The starting design was a helical minibinder of 69 residues, modelled against a predicted DNA-binding protein of the MmcQ/YjbR family from Xanthomonadales (the sequence used may be a single domain). All structures and binding effects described here were computed, and none was measured.

Target sequence: MAKKASQRDLDSWLGRLPGVSTDVKWGADLCYLVRDKMFCVYCLEGEGKGSLSFKAGEDRFLELTDRPGFVPAPYLARAHWVKLDDTSVLPREELQALLRQAYDLIVAKLPKKVQKELAAG

Starting design: QSYEELLDELADAIQEARKKDPKEFREFMEKNFEEDGKLKVSEEEAEKNAKEKDPELNMKILKLMKAAQ

Predicted complex (target, then binder):
Amino acid sequence: MAKKASQRDLDSWLGRLPGVSTDVKWGADLCYLVRDKMFCVYCLEGEGKGSLSFKAGEDRFLELTDRPGFVPAPYLARAHWVKLDDTSVLPREELQALLRQAYDLIVAKLPKKVQKELAAG
Amino acid sequence: QSYEELLDELADAIQEARKKDPKEFREFMEKNFEEDGKLKVSEEEAEKNAKEKDPELNMKILKLMKAAQ
Repeated sequence: MAKKASQRDLDSWLGRLPGVSTDVKWGADLCYLVRDKMFCVYCLEGEGKGSLSFKAGEDRFLELTDRPGFVPAPYLARAHWVKLDDTSVLPREELQALLRQAYDLIVAKLPKKVQKELAAG
Repeated sequence: QSYEELLDELADAIQEARKKDPKEFREFMEKNFEEDGKLKVSEEEAEKNAKEKDPELNMKILKLMKAAQ
């Protein structure tokens, strides 16, 4: 099994993507956004600490939720979000790729002018 | 408004509520909804519960959850 992804790992992987911002409340979830749209949420406290929810998209939702360790994200299954309670069940490179895909899915729905702005910056 | 846009709005509202007050969010959602989004309680009870704390955001979540059914 791989090492569990930490907040530091997520900041390193996602924080440098064009237009990414973060938001956090006390003892709460750490949210990664692009242009105010969330693509990934990391649980900072409680029973779910260290779990990760992210947009899988229509094309991969069924594939991912059929794999051990993945479930539909509570309340968000129809929006094709998944939850991974234990990030160590995936190789870190694969997890990073899935999170990049979540980012790309959100960016692809932004106006094309905005997409070009993100690519330039 | 497409159904996909409705679902994206629902996701945004849910995550906003979690971010704003995670404990209150969890209590509201667990009291009123199954994890698949179906109501556990009557619409009238859910509306009453939504109005007790953060009515603007909780009513928005309730409306979007119902519309997504």

The binder lay with its first helix along the target. From that helix, E4 formed a salt bridge with target K109, D8 with target K55 and K109, D12 with target K37, R18 with target D29, and K19 with target D23. Between these charges, L7 rested on target R78 and A79, I14 on target Y75 and L76, and Q15 on target M38, while Y3 hydrogen-bonded to target R78.

Binder M29, F33 and M65 gathered around Y75, a loop residue of the target. Binder E35 lay against target P74 and made a backbone-to-backbone hydrogen bond with Y75, and the backbone of binder A68 bonded to target R78. Edits below all refer to binder positions, and each round was compared with the working design, the best obtained up to that point.

Round 1 tested D12A+R18H, and predicted affinity fell sharply. Both first-helix residues had formed salt bridges, D12 with target K37 and R18 with target D29, and the variant could not be placed reliably on the target. Alanine has no charge and histidine is short and mostly neutral, so both pairings were probably lost. The damage could not be assigned to either edit alone.

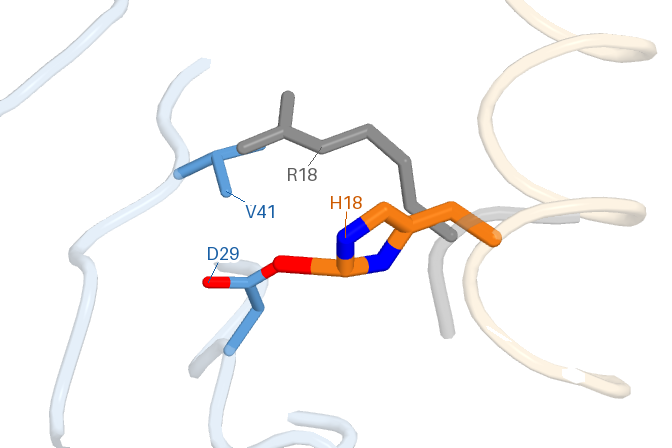
R18H is shown near target D29 and V41, with the old side chain in gray, the new one in orange and target residues in blue. Throughout, dashed lines are the polar contacts of just the one model drawn; the text goes by what most predictions agree on, which may be fewer bonds.

In round 2, E34I sent computed binding far down. E34, in a binder loop, had only grazed target Y75, and with isoleucine there the binding position became uncertain. So marginal a contact did not explain the loss, although a branched, nonpolar residue may have disturbed the loop between F33 and E35.

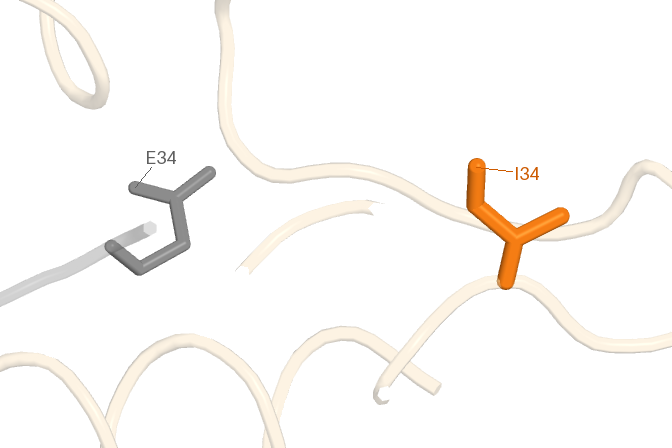
E34I is shown with the variant laid onto the earlier design's pose, and no target residue is close enough to be drawn.

The edit in round 3, E4A, was predicted to be harmful. E4 had paired with target K109 from near the start of the first helix, whereas alanine made no consistent contact with the target. This suggested that the salt bridge was useful even with binder D8 pairing with the same lysine.

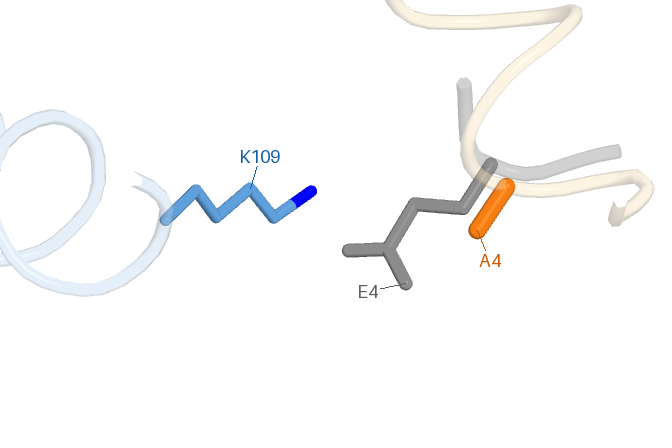
E4A is shown beside target K109.

With E34D in round 4, predicted affinity fell. Aspartate brushed target Y75 just as glutamate had, but the neighbouring binder E35 lost its contact with target P74. Keeping the negative charge was therefore not enough. Like isoleucine, the shorter acid may have altered how the loop presented its other residues.

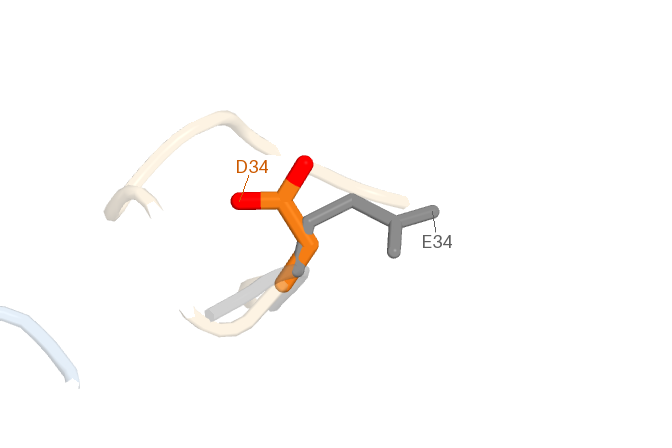
E34D is shown with no target residue near enough to be drawn.

Round 5 combined Q15E+P22V, and computed binding went down. Q15 had rested on target M38, and P22, in the second helix, had lightly touched target A28. The variant gave no dependable model of the complex. Either a new charge beside the nonpolar M38 or the loss of proline's backbone constraint could have been responsible.

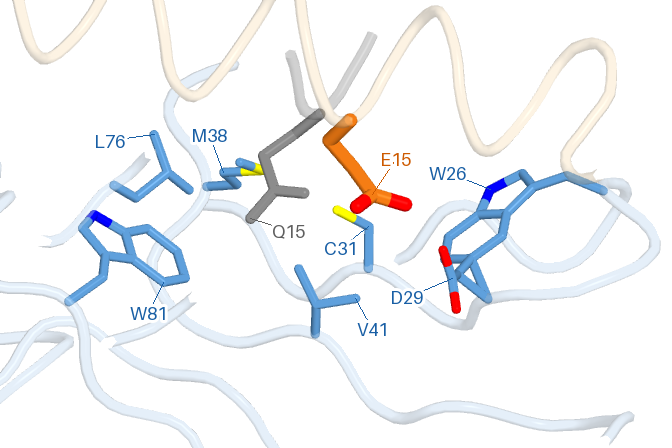
Q15E is shown among target W26, D29, C31, M38, V41, L76 and W81.

E4W, in round 6, was predicted to be very harmful. Tryptophan could not replace the salt bridge to target K109, and no clear binding position emerged. Both replacements of E4 had removed its charge and scored below it, and the greater loss here may have reflected the difficulty of fitting a bulky ring at a charged site.

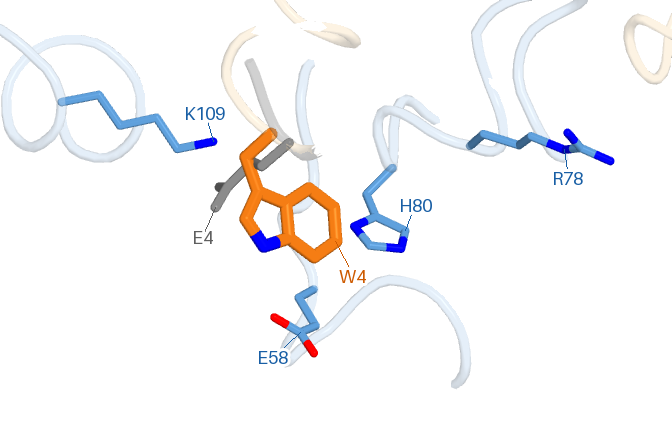
E4W is shown with target E58, R78, H80 and K109.

Round 7 introduced Q15M+E16I, which left predicted affinity about level. Where Q15 had met target M38, methionine also reached target V41 and W81. Next along the helix, isoleucine only skimmed M38, as E16 had done. Binder A11 gained contact with target L76, while binder E35 lost contact with target P74. The starting sequence remained the working design.

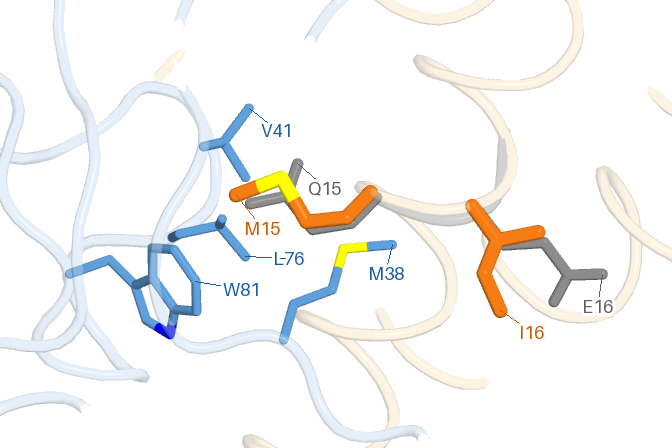
Q15M+E16I is shown with target M38, V41, L76 and W81.

Q15M alone, in round 8, was predicted to be harmless but brought no gain. Methionine again extended from target M38 to V41 and W81, so that reach had not depended on E16I. A flexible nonpolar chain appeared to fit this patch, but touching more of it did not improve on glutamine, and the edit was not kept.

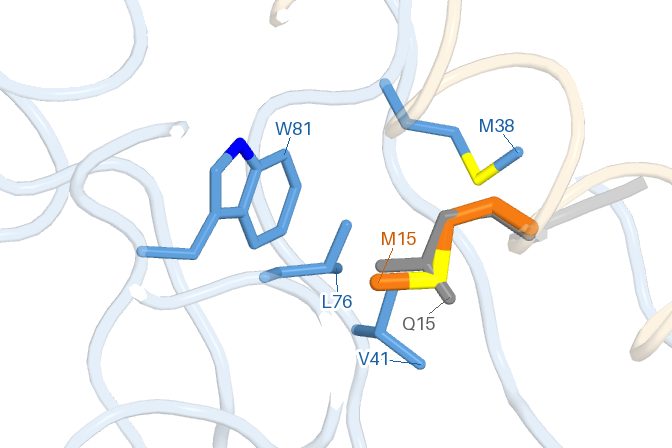
Q15M is shown against target M38, V41, L76 and W81.

In round 9, R18M+E35P made predicted affinity rise sharply. R18 had formed a salt bridge with target D29, whereas M18 lay against target W26, a loop tryptophan whose broad ring suits a flexible nonpolar partner. In the binder loop, P35 kept both the contact with target P74 and the backbone hydrogen bond with target Y75.

Elsewhere, binder Q15 gained contact with target W26 and a hydrogen bond to the backbone of target D36. Binder D8 settled against target K109 and gave up its salt bridge with target K55. The new contacts around W26 were a plausible source of the gain, though this round did not separate the edits. Both were carried into the working design.

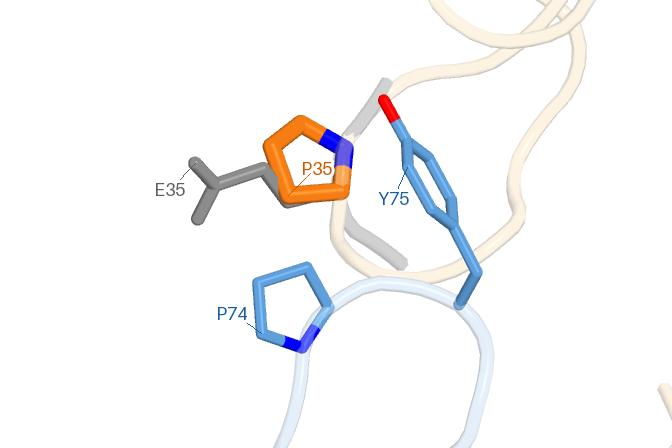
E35P is shown beside target P74 and Y75.

Round 10 tested A11V, and computed binding went up by a large margin. From the first helix, alanine had lightly touched target M38 and L76. Valine's contacts were also light but extended to target A79 and W81, suggesting that a slightly larger side chain filled a shallow nonpolar hollow. The gain came even though binder I14 drew away from target Y75 and binder A68 no longer pressed against target R78. A11V joined the working design.

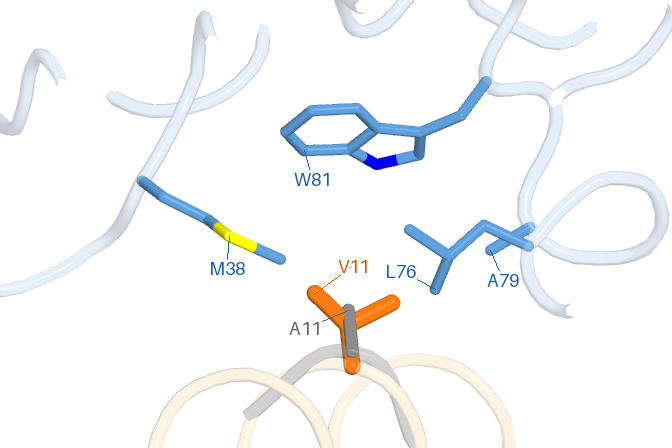
A11V is shown facing target M38, L76, A79 and W81.

Y3F+L10Q, in round 11, made little difference to predicted affinity. By this stage Y3 only grazed target R78, and phenylalanine sat more closely against it. Position 10 stayed at the fringe of target Y75 as either leucine or glutamine. The first helix thus tolerated the combined loss of a hydroxyl and a nonpolar side chain at these peripheral sites, and neither edit was retained.

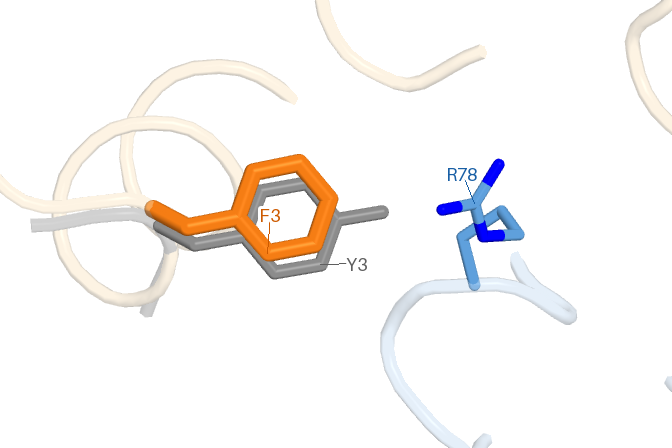
Y3F is shown next to target R78.

Computed binding held steady with E30F in round 12. This second-helix position only brushed target Y75 before and after the edit. An aromatic ring might have stacked with the tyrosine, but it apparently lay too far out to do so, and E30 stayed.

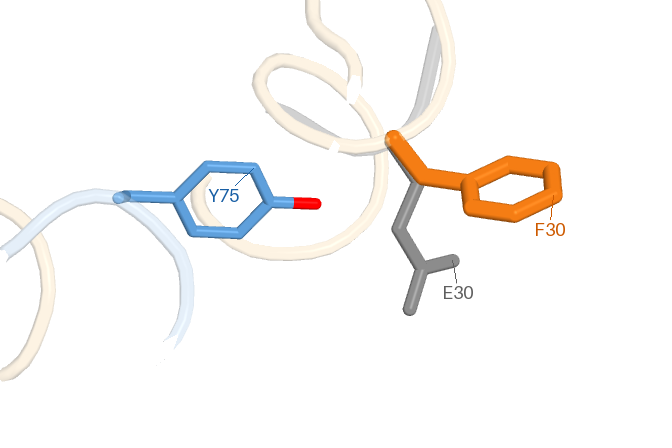
E30F is shown near target Y75.

Round 13 paired D8E+P35F, which was predicted to be harmless and no more. The longer acid kept the salt bridge with target K109 but lost the close fit that D8 had against it. F35 preserved proline's contact with target P74 and its backbone bond with target Y75, and also leaned on that tyrosine. Small opposing effects could not be excluded, and the working design was unchanged.

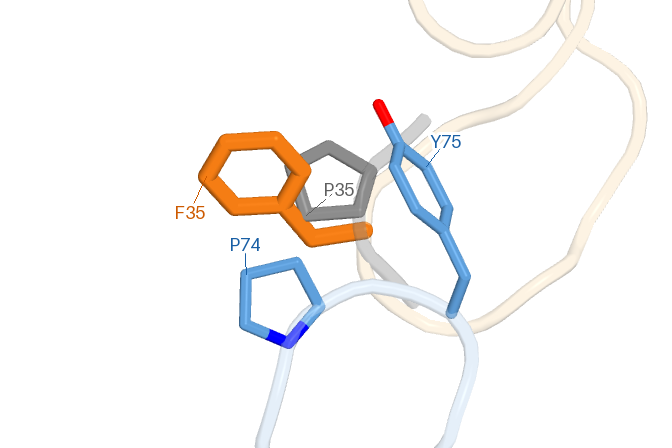
P35F is shown with target P74 and Y75.

After A68S in round 14, predicted affinity was essentially the same. Both residues, at the end of the fourth helix, hydrogen-bonded to target R78 through the backbone. Such a bond needs no particular side chain, which probably explained why the added hydroxyl made no difference. Alanine was retained.

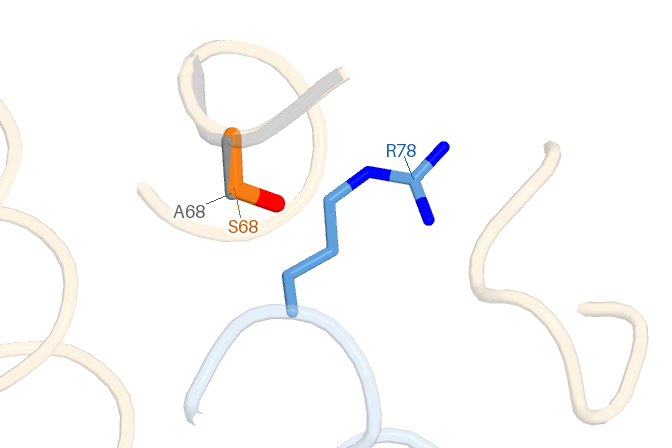
A68S is shown beside target R78.

In round 15, V11L+Q15F drove computed binding steeply down. Leucine pressed on target L76 and W81, which valine had touched only lightly. Phenylalanine lay against target D23, C31, L33 and M38, but lacked Q15's contact with target W26 and its hydrogen bonds to the backbone of target D36 and M38.

Binder M18 moved from target W26 to D29 and V41, while binder I14 lost its contact with target L76 and binder D8 its close fit against target K109. The added bulk seemed to have displaced the first helix, although neither edit could be blamed individually.

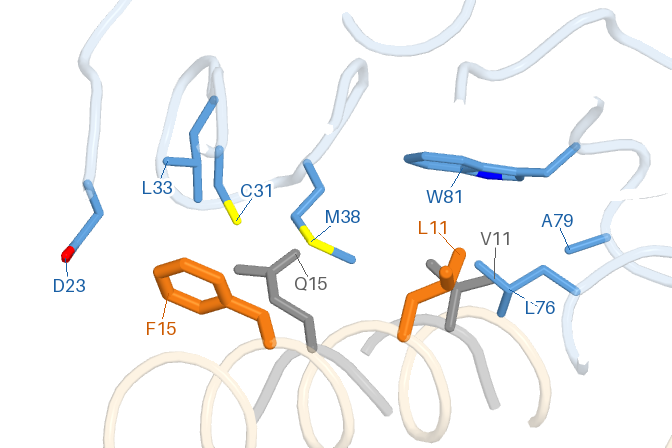
Q15F and V11L are shown among target D23, C31, L33, M38, L76, A79 and W81.

Round 16 restored the original loop residue with P35E, and predicted affinity barely moved. Like proline and phenylalanine, glutamate lay against target P74 and made the backbone hydrogen bond with target Y75. Proline was thus dispensable in this background, which pointed to R18M as the likely source of the gain in round 9. The working design kept P35.

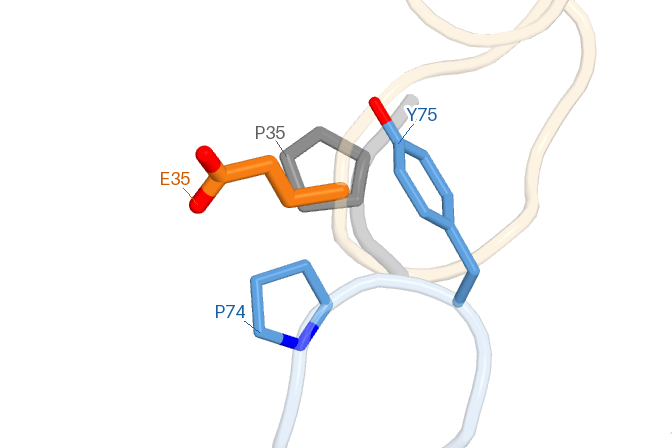
P35E is shown beside target P74 and Y75.

Q15R+P22A, in round 17, was predicted to be strongly harmful. Arginine formed salt bridges with target D23 and D36 and kept the contact with M38 and the bond to the D36 backbone, but it lost glutamine's contact with target W26 and bond to the M38 backbone. P22 had rested on target W26 and G27, whereas alanine only skimmed target K25, A28 and D29.

Binder M18 and K19 also left target W26. As in round 15, a large loss accompanied withdrawal from this tryptophan, and the new salt bridges evidently did not compensate. The share of each edit remained unknown.

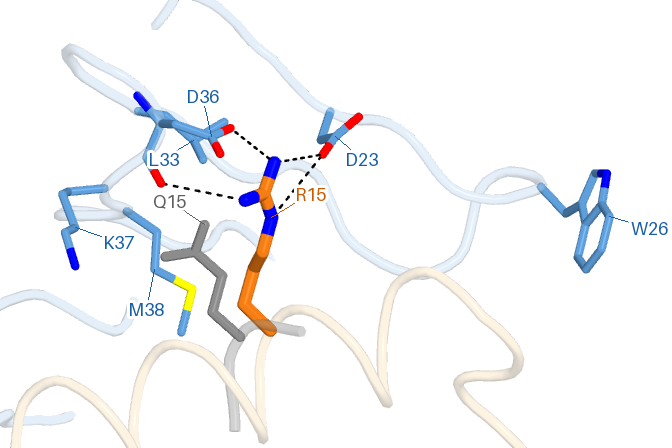
Q15R is shown with target D23, W26, L33, D36, K37 and M38.

The best design overall was the one reached in round 10, carrying A11V+R18M+E35P. Its predicted affinity was far above that of the start, and its interface was modelled with confidence.

Final design: QSYEELLDELVDAIQEAMKKDPKEFREFMEKNFEPDGKLKVSEEEAEKNAKEKDPELNMKILKLMKAAQ

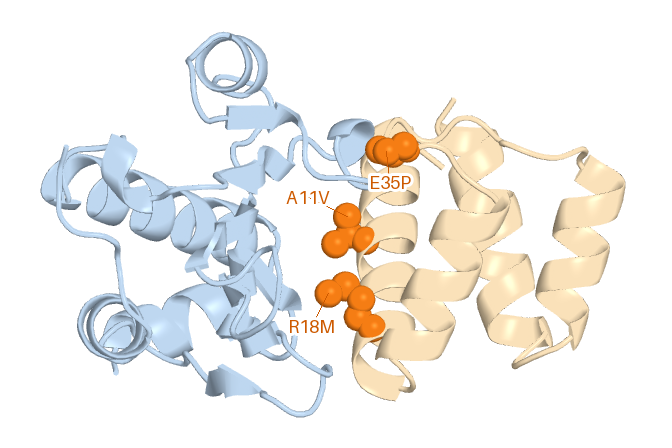
The whole final complex is shown with the target in pale blue, the binder in pale orange and side chains that differ from the start as orange spheres.

For this target, the predictions favored a first helix with nonpolar contacts supported by charge pairs. Target W26 was best served by methionine at binder position 18, together with Q15, K19 and P22. Valine at binder position 11 suited the hollow formed by target M38, L76, A79 and W81, with binder L7 and I14 resting nearby. At position 15, glutamine supplied hydrogen bonds to the target backbone, and methionine had been tolerated in the starting design. Binder E4 and an acid at position 8 paired with target K109, while binder D12 and K19 paired with target K37 and D23. Binder M29, F33 and M65 enclosed target Y75, and positions 35 and 68 bonded through the backbone and accepted the side chains tried.

The predictions disfavored removing the charge of binder E4 or replacing binder E34, despite its slight contact. They also went against D12A+R18H, the combined enlargement of positions 11 and 15, and a charge at position 15 coupled with loss of P22, though these were tested only as pairs. Extra contacts or salt bridges offered no predicted benefit when the binder lost its hold on target W26.